# Side-chain substitutions in a minibinder against a DUF3052 protein

The target is a bacterial DUF3052 domain-containing protein.

Target sequence: MTDLIKKLNYKAQQAIGIFESPDEFAPHIRDFEKLGTVYTQINSADNFDFVLVFVKTEQAITELSLELAPKLTDDAPFWFVYPKKSSKKYKAEIHRDHGWASLGKLGFEGVRMVAVDDDWSALRFRKADKIKTLKRDPSWRLT

Starting binder sequence: NYILPIRLYEGGDQDDLKFLEDRIKKNPGASAVRVKKTDGTEKTFPASEKDKAFDFLREFFKKQ

Backbone model:
Amino acid sequence: MTDLIKKLNYKAQQAIGIFESPDEFAPHIRDFEKLGTVYTQINSADNFDFVLVFVKTEQAITELSLELAPKLTDDAPFWFVYPKKSSKKYKAEIHRDHGWASLGKLGFEGVRMVAVDDDWSALRFRKADKIKTLKRDPSWRLT
Amino acid sequence: NYILPIRLYEGGDQDDLKFLEDRIKKNPGASAVRVKKTDGTEKTFPASEKDKAFDFLREFFKKQ
Repeated sequence: MTDLIKKLNYKAQQAIGIFESPDEFAPHIRDFEKLGTVYTQINSADNFDFVLVFVKTEQAITELSLELAPKLTDDAPFWFVYPKKSSKKYKAEIHRDHGWASLGKLGFEGVRMVAVDDDWSALRFRKADKIKTLKRDPSWRLT
Repeated sequence: NYILPIRLYEGGDQDDLKFLEDRIKKNPGASAVRVKKTDGTEKTFPASEKDKAFDFLREFFKKQ
């Protein structure tokens, strides 16, 4: 298992969704194929245990999150991979602190960030109640 | 005056640290920097303690 796959919290999930990936990601797709079944089309399976979806725009985040959220198994790793601001190859329309409102509306919060390479960052989202259940401290409540 | 919110995810690398440091530097008018982790933990650094905010970020990313 490669260092990247380990950084992405892969835990032997069998139904791996990798969507909208750039051509240069193909070697990593082959690495995932050694570990489980990889789907590159959202309609190829009913559910996914692990998701990497590449996005360049806020509209892509909105459309793909709506399509993918109902297909996730419980607390499946849900990664959005987006261009780094420093990338010379891709223009960054979104960044770590901008573009994610649609995921918030679906009840997700960003929890972990991984550098994929010089051009791409990955941000993991989890349902907010999973985060609060695991790490809740009553002293931090506003109400 | 406004408070600059910084959301701190687990993981990341030196490019992410640099992005956050630059964001603080580009907001000299903020009265404070508020750092929030994914577990809901918050720390607020008044503008007079900006160096402590930088130190906090650097220590966080050292564990990566």

All structures and outcomes described here come from computed predictions of the interface, not from measurements of affinity.

## Round 1: D39E

The binder substitution D39E leaves predicted affinity essentially unchanged. D39 lies in a loop and has no stable contact with the target, and the longer glutamate only grazes target R126, I131 and T133. Elsewhere, binder E10 loses its contacts with target V111 and R112, while binder K26 is no longer near the like charge of target K85. These changes may offset each other. The starting design remains the reference, the design on which each new substitution is made and judged.

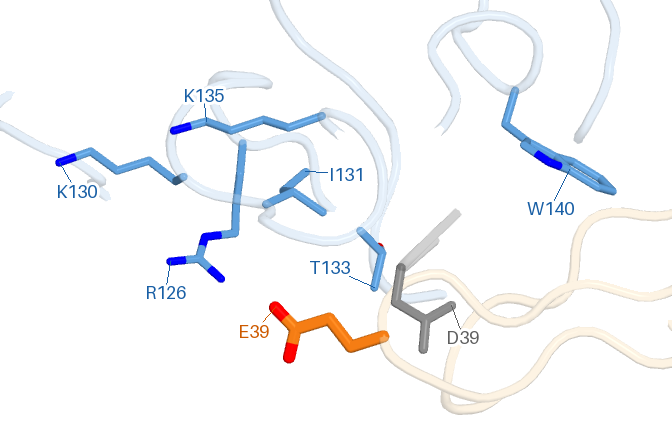
D39E, with the old side chain in gray, the new one in orange, and target residues including R126, I131 and T133 in blue. Here and below, any dashes link polar atoms that lie close in one sampled model; the description keeps to bonds found in a majority of the models.

## Round 2: E10W

With E10W, predicted affinity decreases. In the reference, this loop residue forms backbone hydrogen bonds with target V111 and M113 and rests against target R112. The variant cannot be placed reliably on the target, so its contacts are unknown. A bulky indole may be hard to accommodate where the two backbones pair.

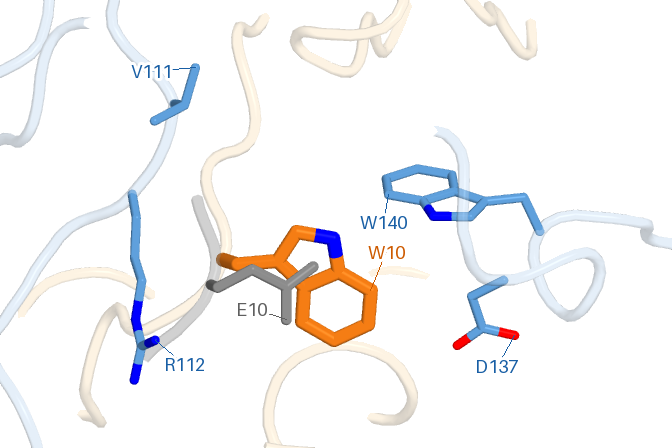
E10W, shown with target V111, R112, D137 and W140.

## Round 3: G40M

G40M has no appreciable effect on predicted affinity. The glycine, in the binder's third strand, only brushes target W140, whereas methionine lies against target T133 and R136. The added contact may be too peripheral to matter, and the substitution is not kept.

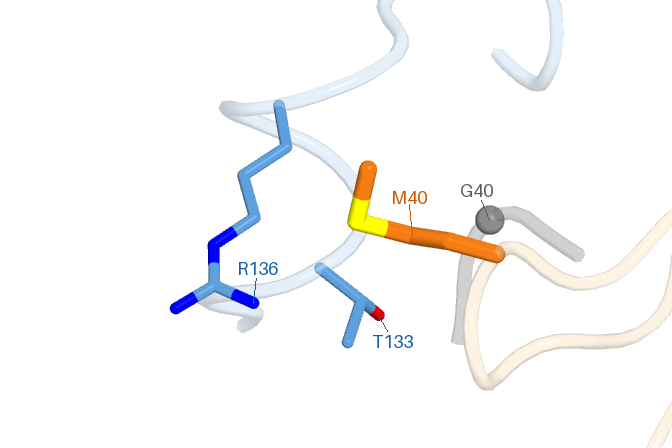
G40M near target T133 and R136, with the old binder superimposed on the new pose.

## Round 4: L20E

Predicted affinity decreases with L20E. Leucine in the binder's first helix sits against target R96, and no dependable binding mode emerges for the glutamate variant. Although an acid beside an arginine might seem attractive, the result suggests that this position serves R96 better as a nonpolar surface.

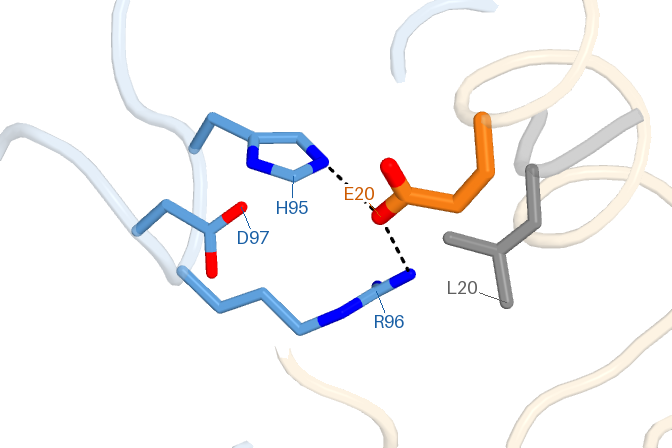
L20E beside target H95, R96 and D97.

## Round 5: R7W

R7W causes a large decrease in predicted affinity. From the binder's first strand, R7 makes a salt bridge with target E109 and a hydrogen bond through its backbone to target R96. Tryptophan cannot supply the positive charge, which may be why the variant has no well-defined position on the target.

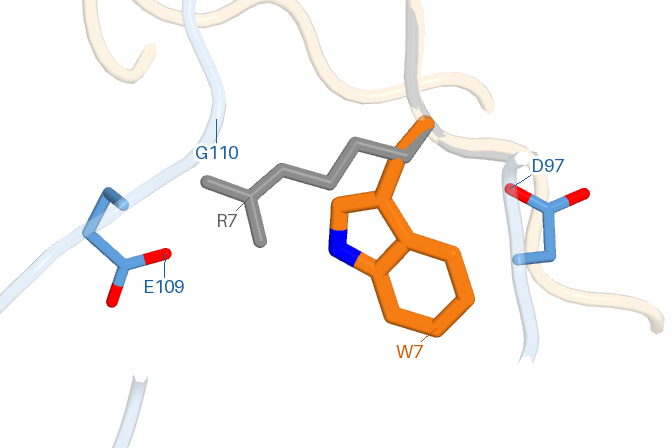
R7W overlaid on the earlier design's pose, with target D97, E109 and G110.

## Round 6: Y9I

After Y9I, predicted affinity is about the same. The loop tyrosine nestles among target R96, G110, V111, R112, M113 and L123. Isoleucine retains R96, R112 and M113 and reaches target L142, but the backbone bonds from binder E10 to target V111 and from binder G12 to target M113 disappear, as does the contact of E10 with R112.

New contacts may compensate: binder P5 and R34 meet target W140, and binder F19 meets target D97. The reference keeps its tyrosine.

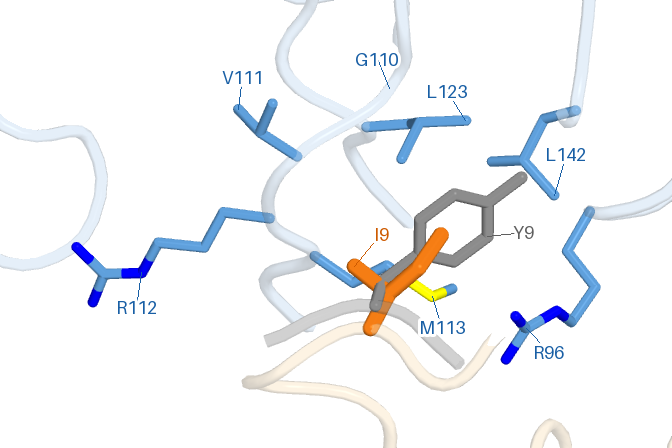
Y9I among target R96, V111, R112, M113, L123 and L142.

## Round 7: R7M

Predicted affinity decreases sharply with R7M. Methionine is long and flexible like arginine, but it cannot form the salt bridge to target E109, and the modelled complex is uncertain. Since a slender neutral residue fares as poorly as a bulky one, the missing charge is a likelier cause than size.

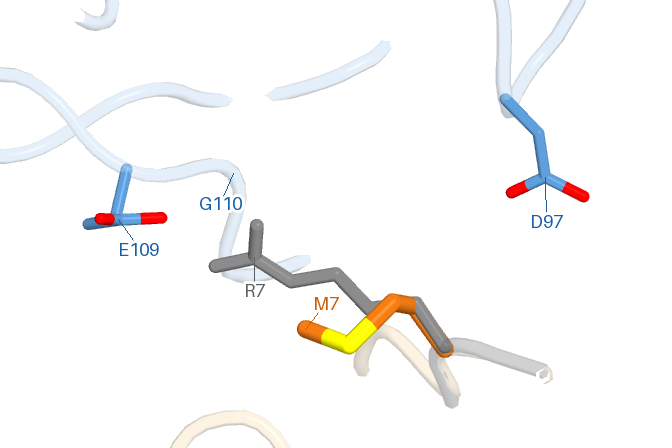
R7M placed on the earlier design's pose, next to target D97, E109 and G110.

## Round 8: E10D and K36T

Together, E10D and K36T increase predicted affinity. Aspartate preserves the backbone bonds to target V111 and M113 and the contact with target R112. Position 36, in the binder's second strand, has no persistent target contact as either lysine or threonine.

The contacts therefore do not explain the gain, and neither substitution can be credited alone. Both are carried forward in the new reference.

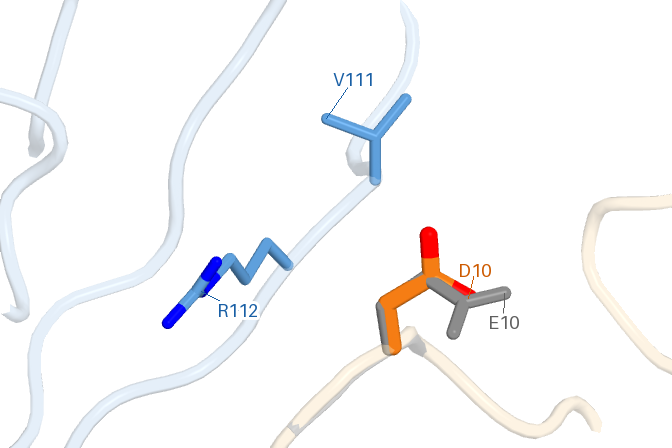
E10D alongside target V111 and R112.

## Round 9: F19Q

F19Q makes little difference to predicted affinity. In the first helix, phenylalanine leans on target H95 and R96, while glutamine contacts target K85 instead. Binder T41 and K43 also come to lie against target W140. The aromatic ring appears dispensable, at least when these other contacts form, and the reference is unchanged.

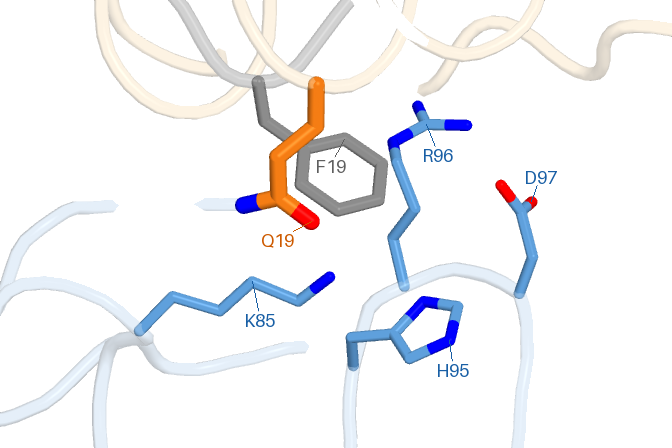
F19Q with target K85, H95, R96 and D97.

## Round 10: D10S

D10S decreases predicted affinity. Serine keeps the backbone bond to target M113 but loses the one to V111, along with the R112 contact. Two neighbouring hydrogen bonds also go, from binder Y9 to the backbone of target R96 and from binder G12 to target M113.

An acid near R112 may help hold the loop in register. Similar contacts are lost without penalty in round 6, however, so the charge itself may matter more than any one bond.

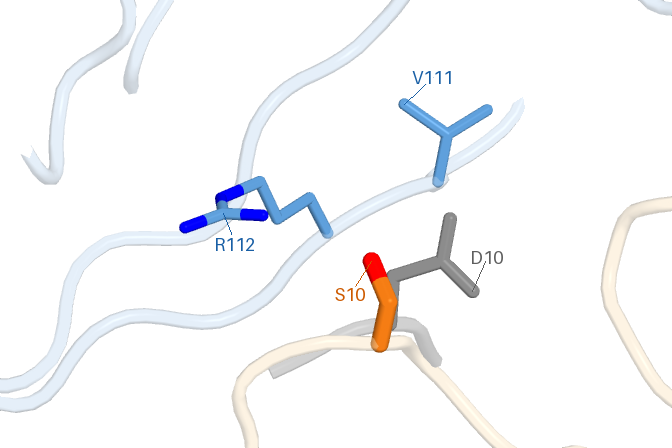
D10S next to target V111 and R112.

## Round 11: G12Y

A steep decrease in predicted affinity follows G12Y. The loop glycine pairs its backbone with that of target M113, and the tyrosine variant finds no convincing placement. Glycine permits close approach and unusual backbone angles, either of which a large side chain could prevent.

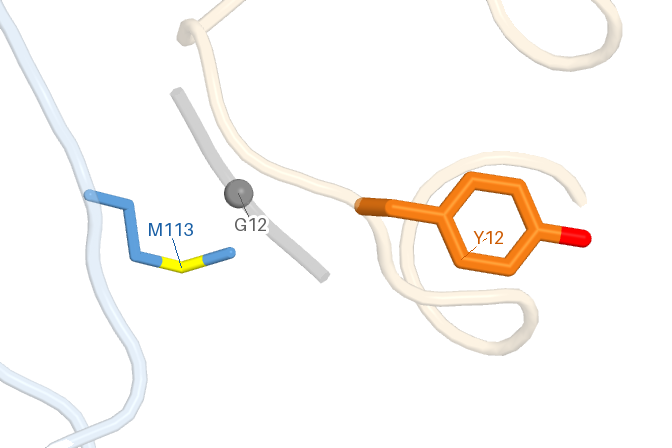
G12Y beside target M113.

## Round 12: Y9F

Predicted affinity increases with Y9F. Removing the hydroxyl eliminates a hydrogen bond to the backbone of target R96, yet the ring stays seated among target R96, G110, V111, R112, M113 and L123. Binder K43 also gains contact with target W140.

A plausible reading is that the hydrogen bond does not repay the cost of taking the hydroxyl out of water. The F9 design becomes the reference.

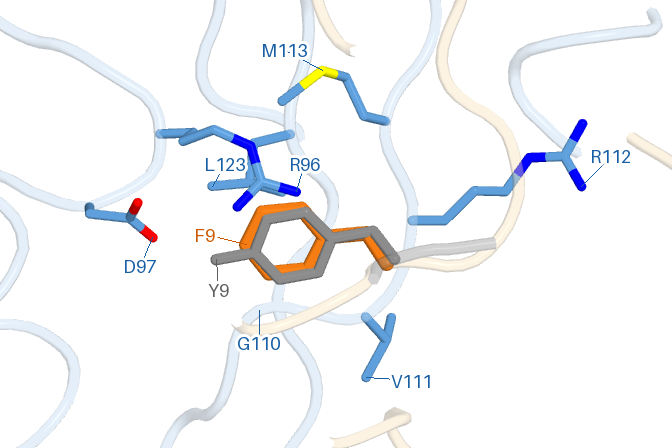
Y9F surrounded by target R96, G110, V111, R112, M113 and L123.

## Round 13: D10W

With D10W, predicted affinity decreases greatly. Aspartate pairs with the backbone of target V111 and M113 and touches R112, whereas the tryptophan variant yields no trustworthy arrangement. This agrees with round 2 and suggests that a large aromatic group is a poor replacement for either acid here.

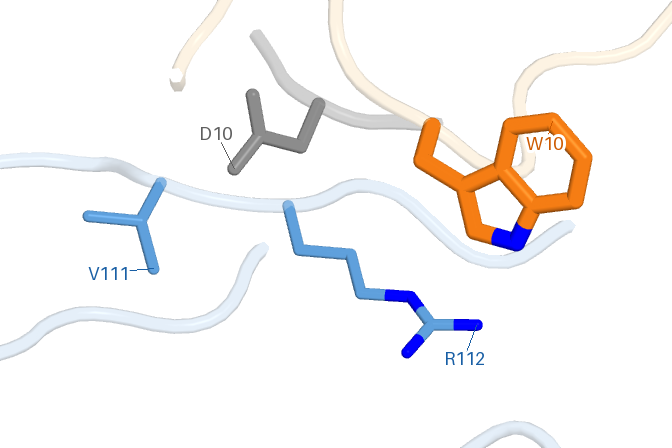
D10W with target V111 and R112.

## Round 14: F9W and L20Q

Combining F9W with L20Q produces a large decrease in predicted affinity. In the reference, both binder residues touch target R96, and F9 also fills the site lined by target G110 to M113 and L123. How the double variant would sit is unresolved. Tryptophan may be too large, or glutamine too polar, but this round cannot separate the two effects.

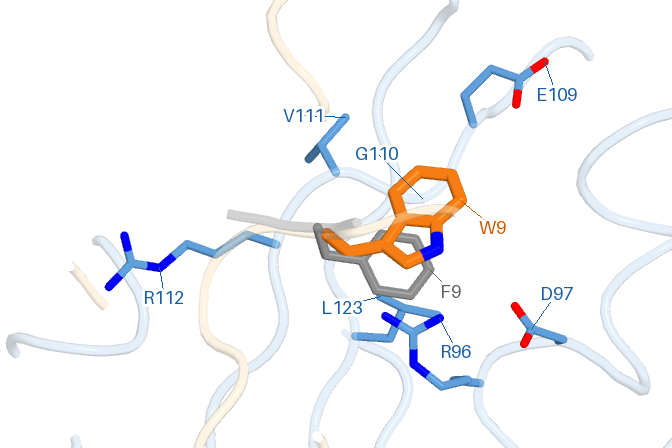
F9W superimposed on the earlier design's pose, with target residues including R96, V111, R112 and L123.

## Round 15: L8K

L8K decreases predicted affinity substantially. L8, in the first strand, makes only glancing contact with target R96, so direct contacts do not account for the loss, and the variant has no reliable docked structure. A charge here might disturb the binder's own fold or the positioning of its neighbours R7 and F9.

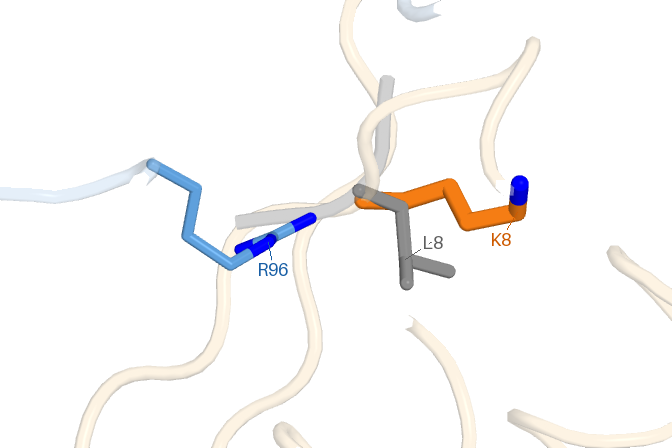
L8K laid over the earlier design's pose, near target R96.

## Round 16: F9Q

Predicted affinity decreases steeply with F9Q. The phenyl ring's broad contact with target R96, G110 to M113 and L123 gives way to an ill-defined complex. As tyrosine and isoleucine are both tolerated in earlier designs, the site probably needs a largely hydrophobic side chain, which glutamine does not offer.

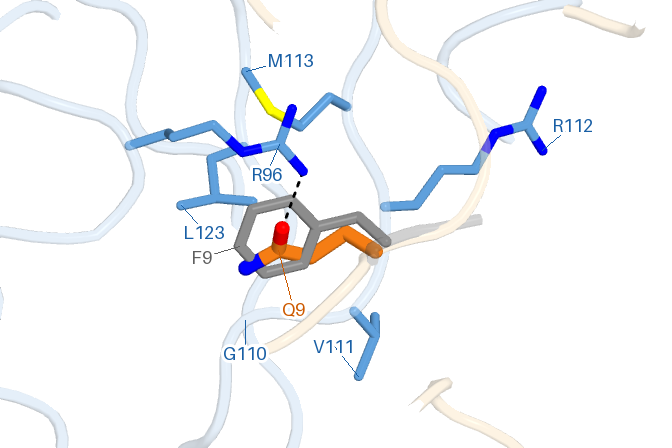
F9Q amid target R96, G110, V111, R112, M113 and L123.

## Round 17: T38V

T38V brings an increase in predicted affinity. This loop position rests on target V111 both before and after. Valine has nearly the shape of threonine, with a methyl group in place of the hydroxyl, and so probably makes a better partner for a nonpolar neighbour. The substitution is retained.

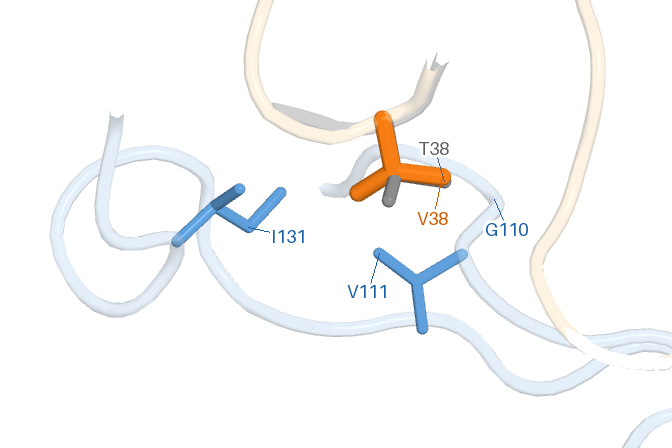
T38V with target G110, V111 and I131.

## The final design

The best design carries Y9F, E10D, K36T and T38V. Its predicted affinity is far higher than that of the starting binder, and its interface is modelled with confidence.

Final binder sequence: NYILPIRLFDGGDQDDLKFLEDRIKKNPGASAVRVTKVDGTEKTFPASEKDKAFDFLREFFKKQ

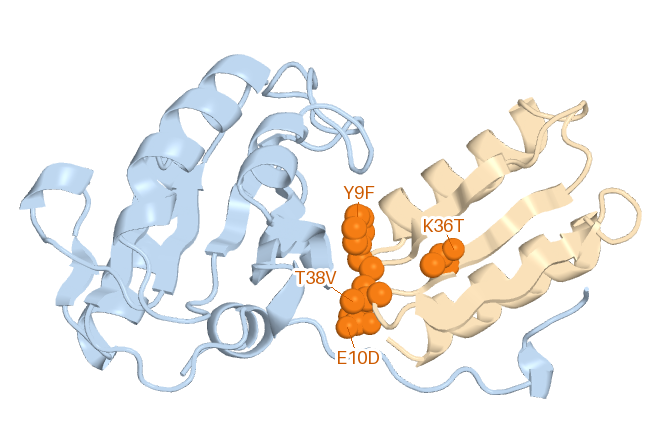
The final complex, with the target in pale blue, the binder in pale orange, and side chains that differ from the start as orange spheres.

## What the target asks of a binder

The predictions favor an interface centred on binder residues 7 to 12, which run along target E109 to M113. Position 7 does best as arginine, paired with target E109, and position 8 prefers leucine to lysine. Position 9 calls for a hydrophobic side chain, with phenylalanine the best of those tried. An acid at position 10 and glycine at position 12 appear to support backbone pairing with target V111 and M113, while valine at position 38 offers V111 a nonpolar partner.

The binder's first helix supplies a second patch around target R96, where leucine is preferred to glutamate at position 20. In the final model, binder D16 and R23 form salt bridges with target R96 and D97 respectively, although neither is tested by substitution. The changes tried at positions 19, 39 and 40 alter contacts without shifting predicted affinity.

The predictions argue against removing the charge at position 7 or 10, placing bulky aromatics at 10 or 12, and introducing strongly polar side chains at 8, 9 or 20. They favor conservative changes that preserve the backbone pairing, notably the removal of a hydroxyl where a side chain meets nonpolar target surface.